Biochemist: The target is ribosome-binding factor A from Myxococcota, a protein that helps the small ribosomal subunit mature, and the binder is a nanobody.

The target sequence is MREERDGGHRHLRLQELVLEELQSLLRDDITDPALVDVEIGAVVLSPDYRHARVHFSLRTPLALGHAAGNPATEAALRGSAERALTRATPFLRARLAEAIDMKRVPELRFVFDGVASSG

The starting binder is QVQLVESGGGLVQAGGSLRLSCAASGNLADMSIVGWYRQTPGSQRELVATIVIAIGDPAGNTNYVDSVKGRFTISGDNAKNTVYLQMSSLKPEDTAVYYCNLIQRYYRSRDAEDYWGQGTQVTVSS

Modelled complex:
């Protein structure tokens, strides 16, 4: 069985719209510095559209100097980002409701995909 | 600009405890990454513990290197602009100069500012 919903172009298109909107919001509208290095890579909607798994990664911050690449620092940054995403969820869901014609805004679940190089 | 002052070092017997303080003065940014580092003569500074504090998350997110897990606790007191390292069950191998490092991040910026304190000596006698 394929990963995406092959039940129609609408399901795939909605996933793309949610992905693009979340990427835009993080780039342009979120002011929390804990989210500056967060990149959204994928959104997977459940079959009933009630839940969205939002895959994210952290870029290695360019200006960390001696802290860059240290596993303890990266783990602390991951925790900070996860808590910031949780705090931002009501704002993100409200903006999704405004931007995308959908019957119900899904609950967001953030899935960490690791540290990524460069952006 | 920011200045960092470490305090709380000294001589202690193995098994003892010390609390280090890193007090920051000056203009603080929206997010701080604070690390305690330690250094012995002839070696590079090594990270011991870190805390990431953001305006929306003042309790912070902490992590430790394996050699100090369960013995050291890093914490912050945002009202005093101070970060602490509580060191317990000290071993002679913990003897070093301990440095506080502050990296500040501003919202919507990947630029950061990096500051170091002067260091405080911790000596653990056997």
């Amino acid at each position: 069985m394929r990963e995406e919903r092959d039940g129609g172009h609408r399901h795939l298109r909605l996933q793309e719209l949610v992905l693009e909107e979340l990427q835009s919001l993080l780039r342009d509208d979120i002011t929390d510095p804990a989210l500056v290095d967060v990149e959204i890579g994928a959104v997977v909607l459940s079959p009933d559209y009630r839940h969205a798994r939002v895959h994210f990664s952290l870029r290695t911050p360019l200006a960390l100097g001696h802290a860059a690449g240290n596993p303890a620092t990266e783990a602390a940054l991951r925790g900070s980002a996860e808590r910031a995403l949780t705090r931002a969820t009501p704002f993100l869901r409200a903006r999704l409701a405004e931007a995308i014609d959908m019957k119900r805004v899904p609950e967001l679940r953030f899935v960490f995909d690791g540290v990524a190089s460069s952006g | 600009q920011v200045q960092l002052v470490e305090s709380g070092g000294g001589l202690v017997q193995a098994g003892g405890s010390l609390r280090l303080s890193c007090a920051a003065s000056g203009n603080l940014a929206d997010m701080s990454i604070v690390g305690w580092y330690r250094q012995t003569p002839g070696s590079q500074r090594e990270l011991v513990a870190t805390i990431v504090i953001a305006i929306g998350d003042p309790a912070g997110n902490t992590n430790y290197v394996d050699s100090v897990k369960g013995r050291f606790t890093i914490s912050g007191d945002n009202a005093k602009n101070t970060v602490y390292l509580q060191m317990s069950s000290l071993k002679p191998e913990d003897t070093a100069v301990y440095y506080c490092n502050l990296i500040q991040r501003y919202y919507r910026s990947r630029d950061a500012e990096d500051y170091w304190g002067q260091g405080t000596q911790v000596t653990v006698s056997s």

Where is the site?

Structural biologist: It spans the target's stretch from I30 to D37, the loop around H66 and the helix from A72 to R87, with R59 on a strand. Numbering is sequential along each chain, with no antibody scheme. All structures and binding effects here are computed, and only experiments could confirm them.

Biochemist: Does the variant with D to E at position 30, S to A at 109 and R to G at 110 lose affinity?

Structural biologist: No, predicted affinity is preserved, and the starting design remains the running best. In CDR1, E30 only grazes the target's P33, where D30 rested against it. In CDR3, A109 loses a faint contact and G110 no longer meets the target's R59. Removing that like-charge pairing may offset the lost packing.

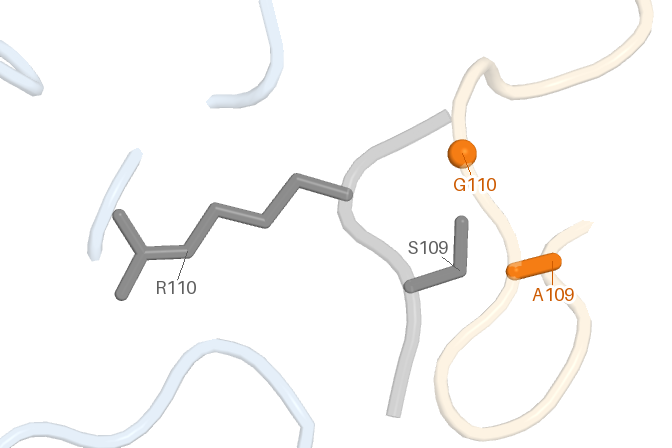
R to G at 110 and S to A at 109, with old side chains gray and new ones orange; target residues, blue in close-ups, are too distant to appear. The close-ups each come from a single predicted structure, whose polar contacts are dashed; a bond that most other predictions lack is treated as absent in the text.

Biochemist: Would A to S at position 54 with G to N at 56 help or hurt?

Structural biologist: Help, by prediction, and both CDR2 mutations are carried forward. The binder's G56 made a backbone hydrogen bond to the target's R87, whereas N56 lies against the target's D32 and hydrogen-bonds to it. An amide suits a carboxylate partner, and S54 makes only light contacts, though neither mutation is isolated.

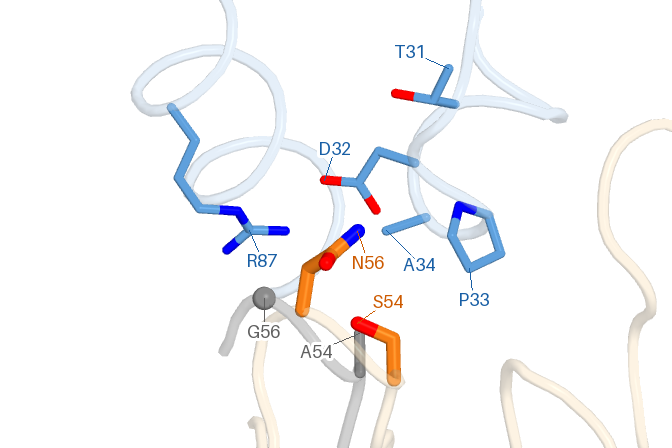
G to N at 56 and A to S at 54, beside target D32, P33, A34 and R87.

Biochemist: Should R to G at position 108 with E to D at 113 bind worse than the running best?

Structural biologist: No, it should bind about the same, so neither is kept. The binder's R108 gives up hydrogen bonds to the backbone of target D28 and I30, which suggests they contribute little. Neither residue at 113 touches the target steadily.

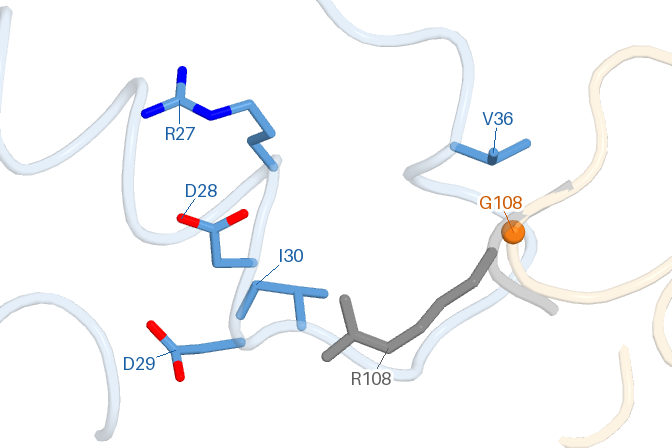
R to G at 108, near target R27, D28, I30 and V36.

Biochemist: After Y to R at position 106 and R to K at 110, does the binder attach better?

Structural biologist: No, it is modelled to attach about as before, and the running best stands. Position 106 has no lasting contact either way. The binder's K110 leaves the target's R59 and merely brushes its P61, so arginine again looks dispensable.

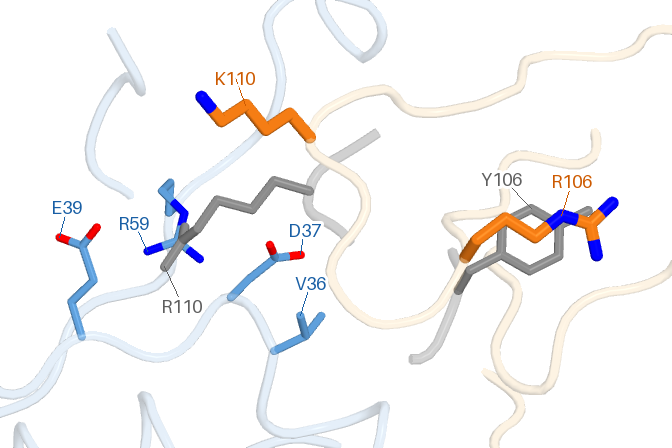
R to K at 110 and Y to R at 106, near target V36, D37 and R59.

Biochemist: Does L to I at position 28 with M to F at 31 do anything to binding?

Structural biologist: Yes, it strengthens predicted binding and becomes the running best. Position 28 stays off the target. The binder's F31 keeps methionine's contacts with target P33 and A34 and also reaches L77, plausibly bridging two nonpolar surfaces with its ring. The binder's R105 also settles against target V36.

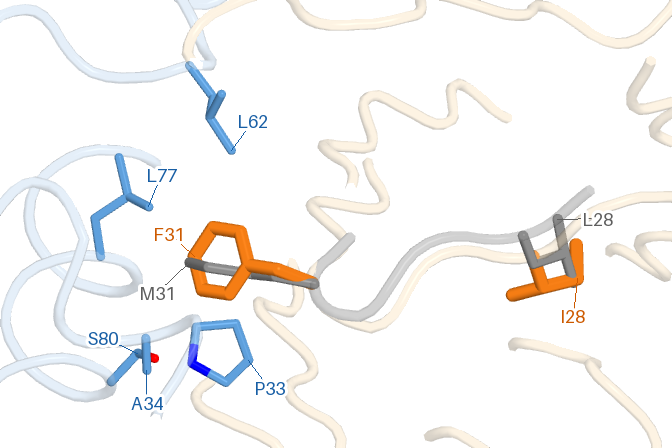
M to F at 31 and L to I at 28, with target P33, A34 and L77.

Biochemist: Does the variant with V to H at position 52, R to V at 105 and R to I at 108 lose affinity?

Structural biologist: Yes, the predicted loss is large, and it is dropped. No reliable complex emerges, so I can only reason from the old contacts. The binder's V52 sat against target A76, L77 and S80, where histidine may be too bulky and polar. Valine at 105 also cannot keep arginine's salt bridge to target D37 or its hydrogen bond to the P33 backbone.

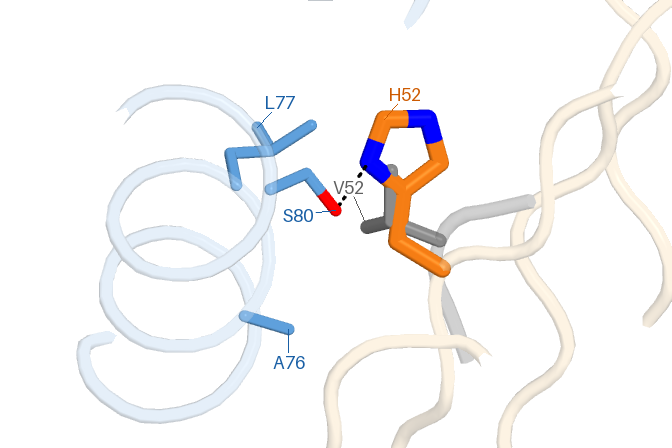
V to H at 52, facing target A76, L77 and S80.

Biochemist: Would N to D at position 101 with R to H at 110 help or hurt?

Structural biologist: Hurt badly, the prediction says, leaving no dependable binding mode, so neither stays. The binder's N101 in CDR3 hydrogen-bonded to target H66. Since 110 has tolerated other replacements, I suspect the new charge at 101, which could be costly to bury.

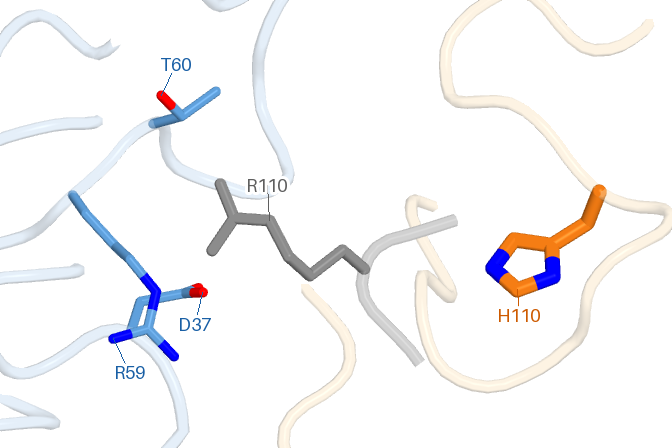
R to H at 110, overlaid on the earlier pose near target D37, R59 and T60.

Biochemist: Should N to Y at position 101, Y to G at 107 and R to V at 108 bind worse than the running best?

Structural biologist: No, it should bind better, and all three are carried forward. The binder's Y101 lies against target H66 and hydrogen-bonds to its backbone, and framework Y37 trades packing there for a backbone hydrogen bond too. V108 exchanges a bond to the target's R27 backbone for nonpolar contact with its T31 and V36. Position 107 barely engages either way. Both new patches are plausible contributors.

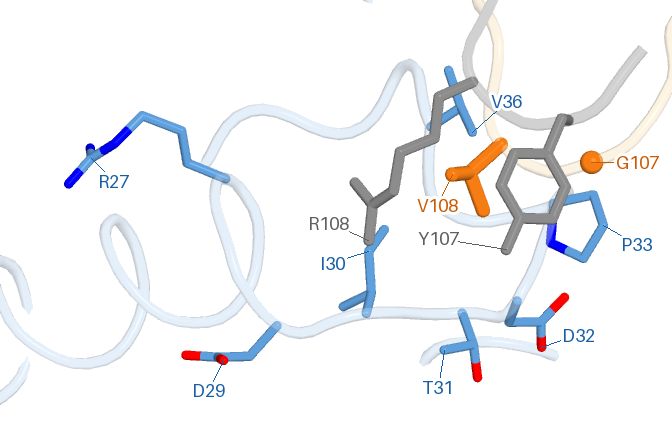
R to V at 108 and Y to G at 107, beside target T31, P33 and V36.

Biochemist: After D to S at position 30 and V to F at 52, does the binder attach better?

Structural biologist: No, it is predicted to attach far less well, with no trustworthy placement, and is discarded. The binder's D30 touched target P33, but the likelier trouble is a large ring crowding the helix where V52 fitted.

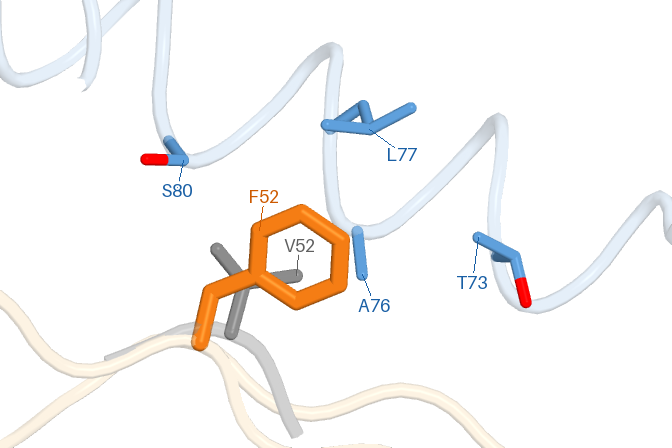
V to F at 52, facing target T73, A76, L77 and S80.

Biochemist: Does Y to F at position 101 with V to K at 108 do anything to binding?

Structural biologist: Yes, it weakens computed binding, so the running best stays. The binder's F101 still contacts target H66 but lacks the hydroxyl for the backbone hydrogen bond. K108 abandons target T31 and V36 for the R27 backbone, much as arginine was placed. Either loss could matter.

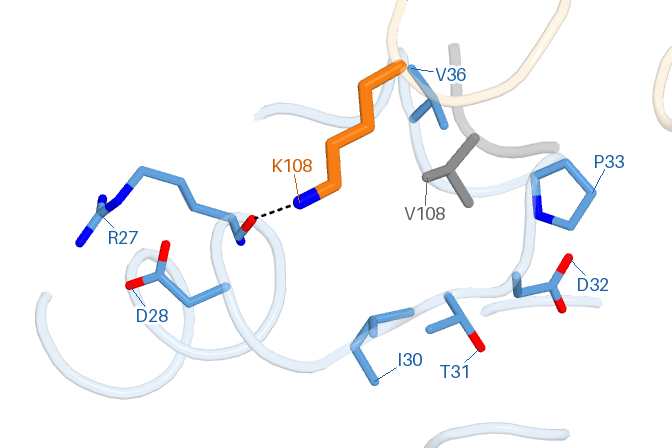
V to K at 108, near target R27, T31 and V36.

Biochemist: Does the variant with V to T at position 52, S to A at 54 and A to S at 112 lose affinity?

Structural biologist: Yes, a great deal in the model, and it is set aside. The binder's T52 keeps target A76 and L77 but loses S80, and A54 loses serine's light contacts, while 112 changes little. The binder's N56 bond to target D32 also goes, as do its D30 and I55 contacts with P33. Small changes seem able to unseat CDR2.

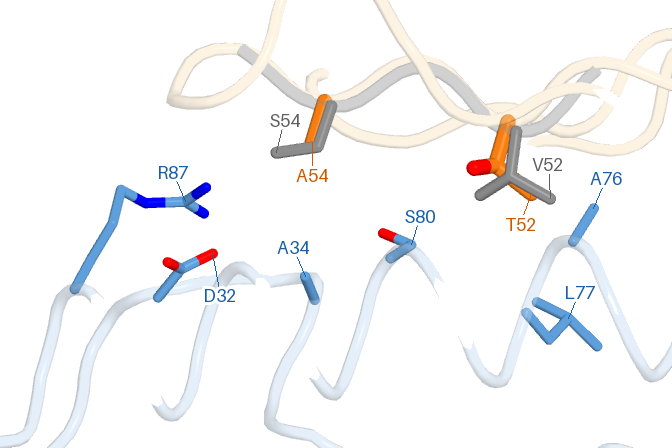
V to T at 52 and S to A at 54, with target D32, A34, A76, L77 and S80.

Biochemist: Would N to D at position 56 with Y to F at 101 help or hurt?

Structural biologist: Hurt, by a wide predicted margin, and neither is kept. The binder's D56 touches target R87 but puts a negative charge beside D32, replacing the hydrogen bond. F101 again lacks its backbone bond. The drop exceeds that of the earlier F101 variant, which points to repulsion at 56.

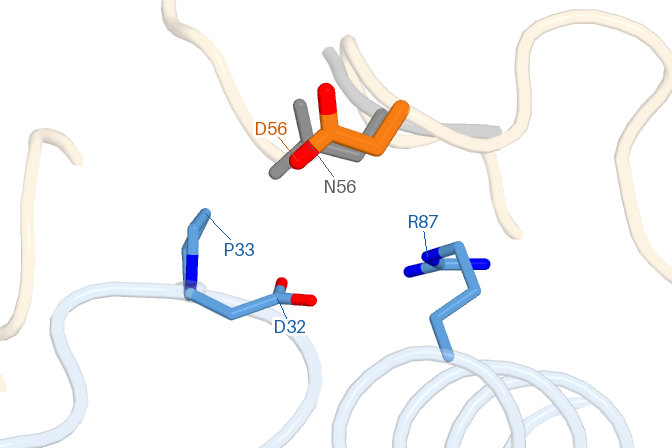
N to D at 56, near target D32, P33 and R87.

Biochemist: Should S to G at position 54 with G to S at 107 bind worse than the running best?

Structural biologist: Yes, it should bind far worse, with no credible docked structure, so it goes no further. The binder's S54 only skimmed target D32 and A34, and G107 only P33, so contacts don't explain this. Adding or removing glycine might alter loop shape.

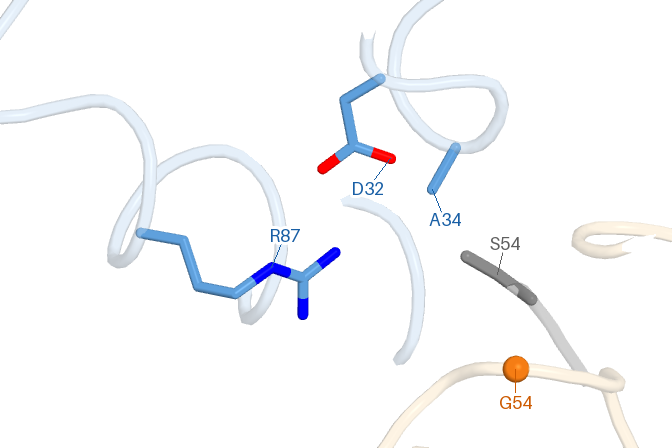
S to G at 54, overlaid on the earlier pose near target D32, A34 and R87.

Biochemist: After V to P at position 52 and S to D at 109, does the binder attach better?

Structural biologist: No, predicted attachment is much poorer and the pose is unresolved, so both are dropped. Proline could distort the binder's backbone where V52 meets the helix. D109 adds a charge where serine grazed target V36, which may contribute.

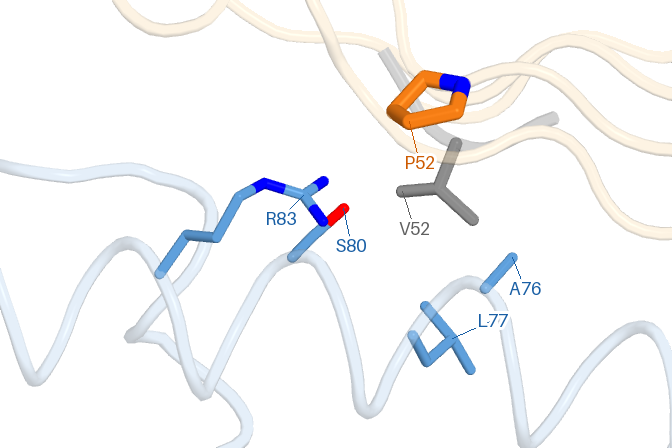
V to P at 52, facing target A76, L77, S80 and R83.

Biochemist: Does F to W at position 31, with I to V at 33 and R to H at 105, do anything to binding?

Structural biologist: Yes, modelled binding weakens, and the running best holds. The binder's W31 keeps phenylalanine's partners, but the shorter V33 hardly reaches target L77. H105 retains target V36 while losing the D37 salt bridge and the P33 backbone bond, and the binder's V108 loses its packing. Those losses look more relevant than the larger ring.

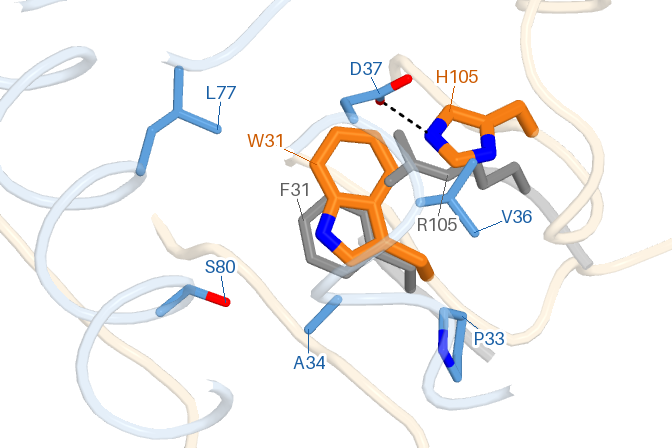
F to W at 31 and R to H at 105, with target P33, A34, V36, D37 and L77.

Biochemist: Does the variant with F to T at position 31, N to E at 56 and R to M at 110 lose affinity?

Structural biologist: Yes, predicted affinity falls sharply, and it is not kept. The binder's T31 barely reaches target P33 and loses A34 and L77. E56 touches target D32 without hydrogen-bonding, and M110 keeps target R59 but loses V36. The missing ring and the acid at 56 probably outweigh any relief from charge repulsion at 110.

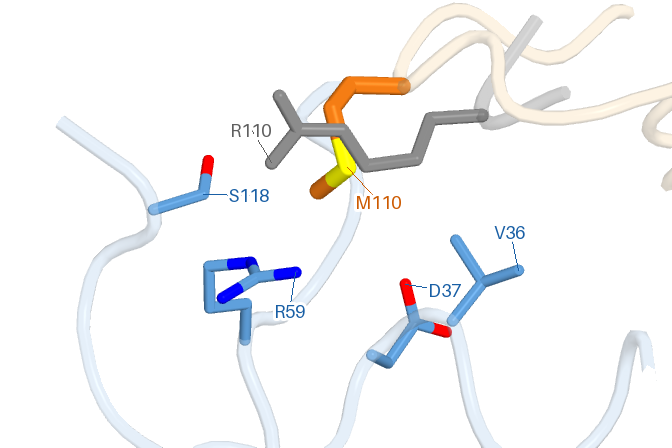
R to M at 110, near target V36, D37 and R59.

Biochemist: Would D to E at position 30 with Y to L at 101 help or hurt?

Structural biologist: Hurt greatly, by prediction, so neither stays. The binder's L101 makes no steady contact, its Y37 loses the bond to the target's H66 backbone, and its F31 slips off L77. E30 again only grazes target P33, but it appeared earlier in a neutral variant, so losing tyrosine is the likelier cause.

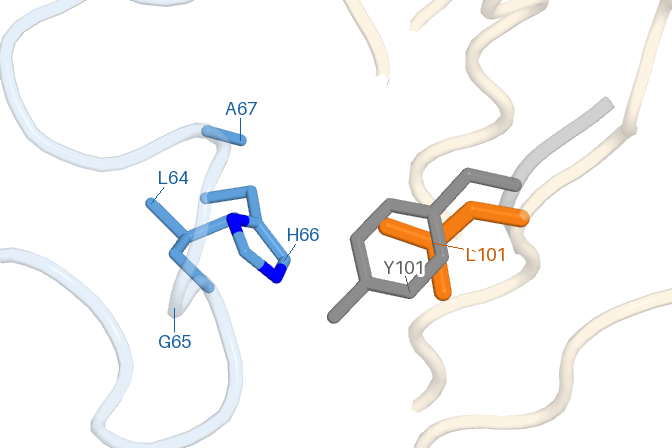
Y to L at 101, beside target L64, G65, H66 and A67.

Biochemist: Should N to G at position 56 with Y to M at 101 bind worse than the running best?

Structural biologist: Yes, it should bind far worse, and it is dropped. The binder's G56 regains its backbone bond to target R87 but gives up D32. M101 only brushes target A67, and the bonds to the H66 backbone disappear. Two anchors apparently go together.

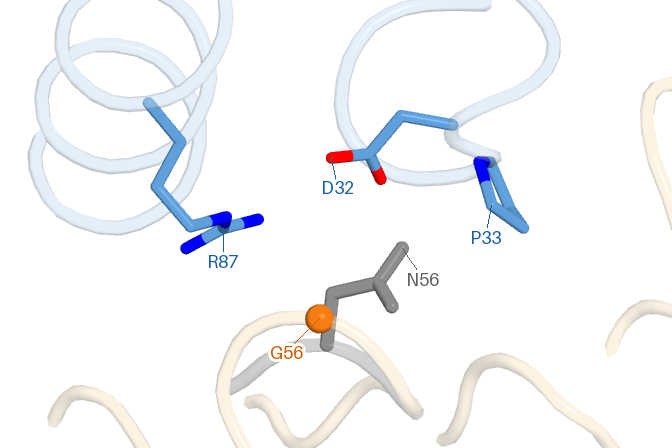
N to G at 56, near target D32, P33 and R87.

Biochemist: Which design is best overall?

Structural biologist: The one combining I28, F31, S54, N56, Y101, G107 and V108. It is predicted to bind far better than the start, with a confidently modelled interface.

Its sequence is QVQLVESGGGLVQAGGSLRLSCAASGNIADFSIVGWYRQTPGSQRELVATIVISINDPAGNTNYVDSVKGRFTISGDNAKNTVYLQMSSLKPEDTAVYYCYLIQRYGVSRDAEDYWGQGTQVTVSS

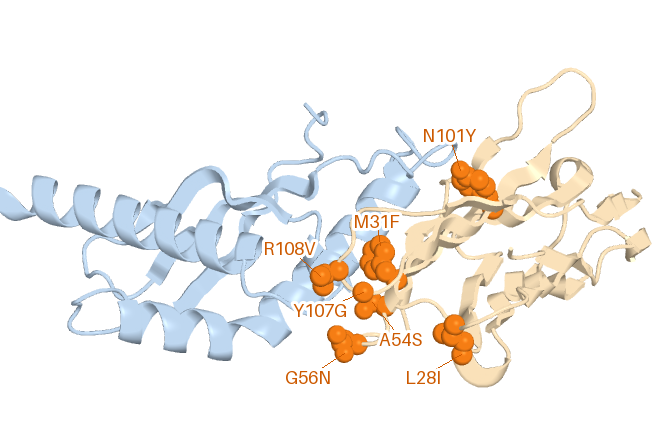
The final complex, with the target pale blue, the binder pale orange and side chains that differ from the start as orange spheres.

Biochemist: What does this target want from a binder?

Structural biologist: The predictions favor an aromatic ring at binder position 31, spanning target P33, A34 and L77, with isoleucine at 33 alongside and a compact valine at 52 against the helix. They favor asparagine at 56 for target D32, and tyrosine at 101, offering both a ring and a hydroxyl to H66. Arginine at 105 pairs with target D37, and valine at 108 covers T31 and V36. The binder's D57 salt bridge to target R83 persists, though no variant probes it.

They disfavor bulky, polar or proline replacements at 52, acids at 56, replacing tyrosine at 101, and glycine at 54 combined with serine at 107. Positions 106, 110 and 113 look more forgiving. Because mutations always come in groups, each single-residue preference remains an inference.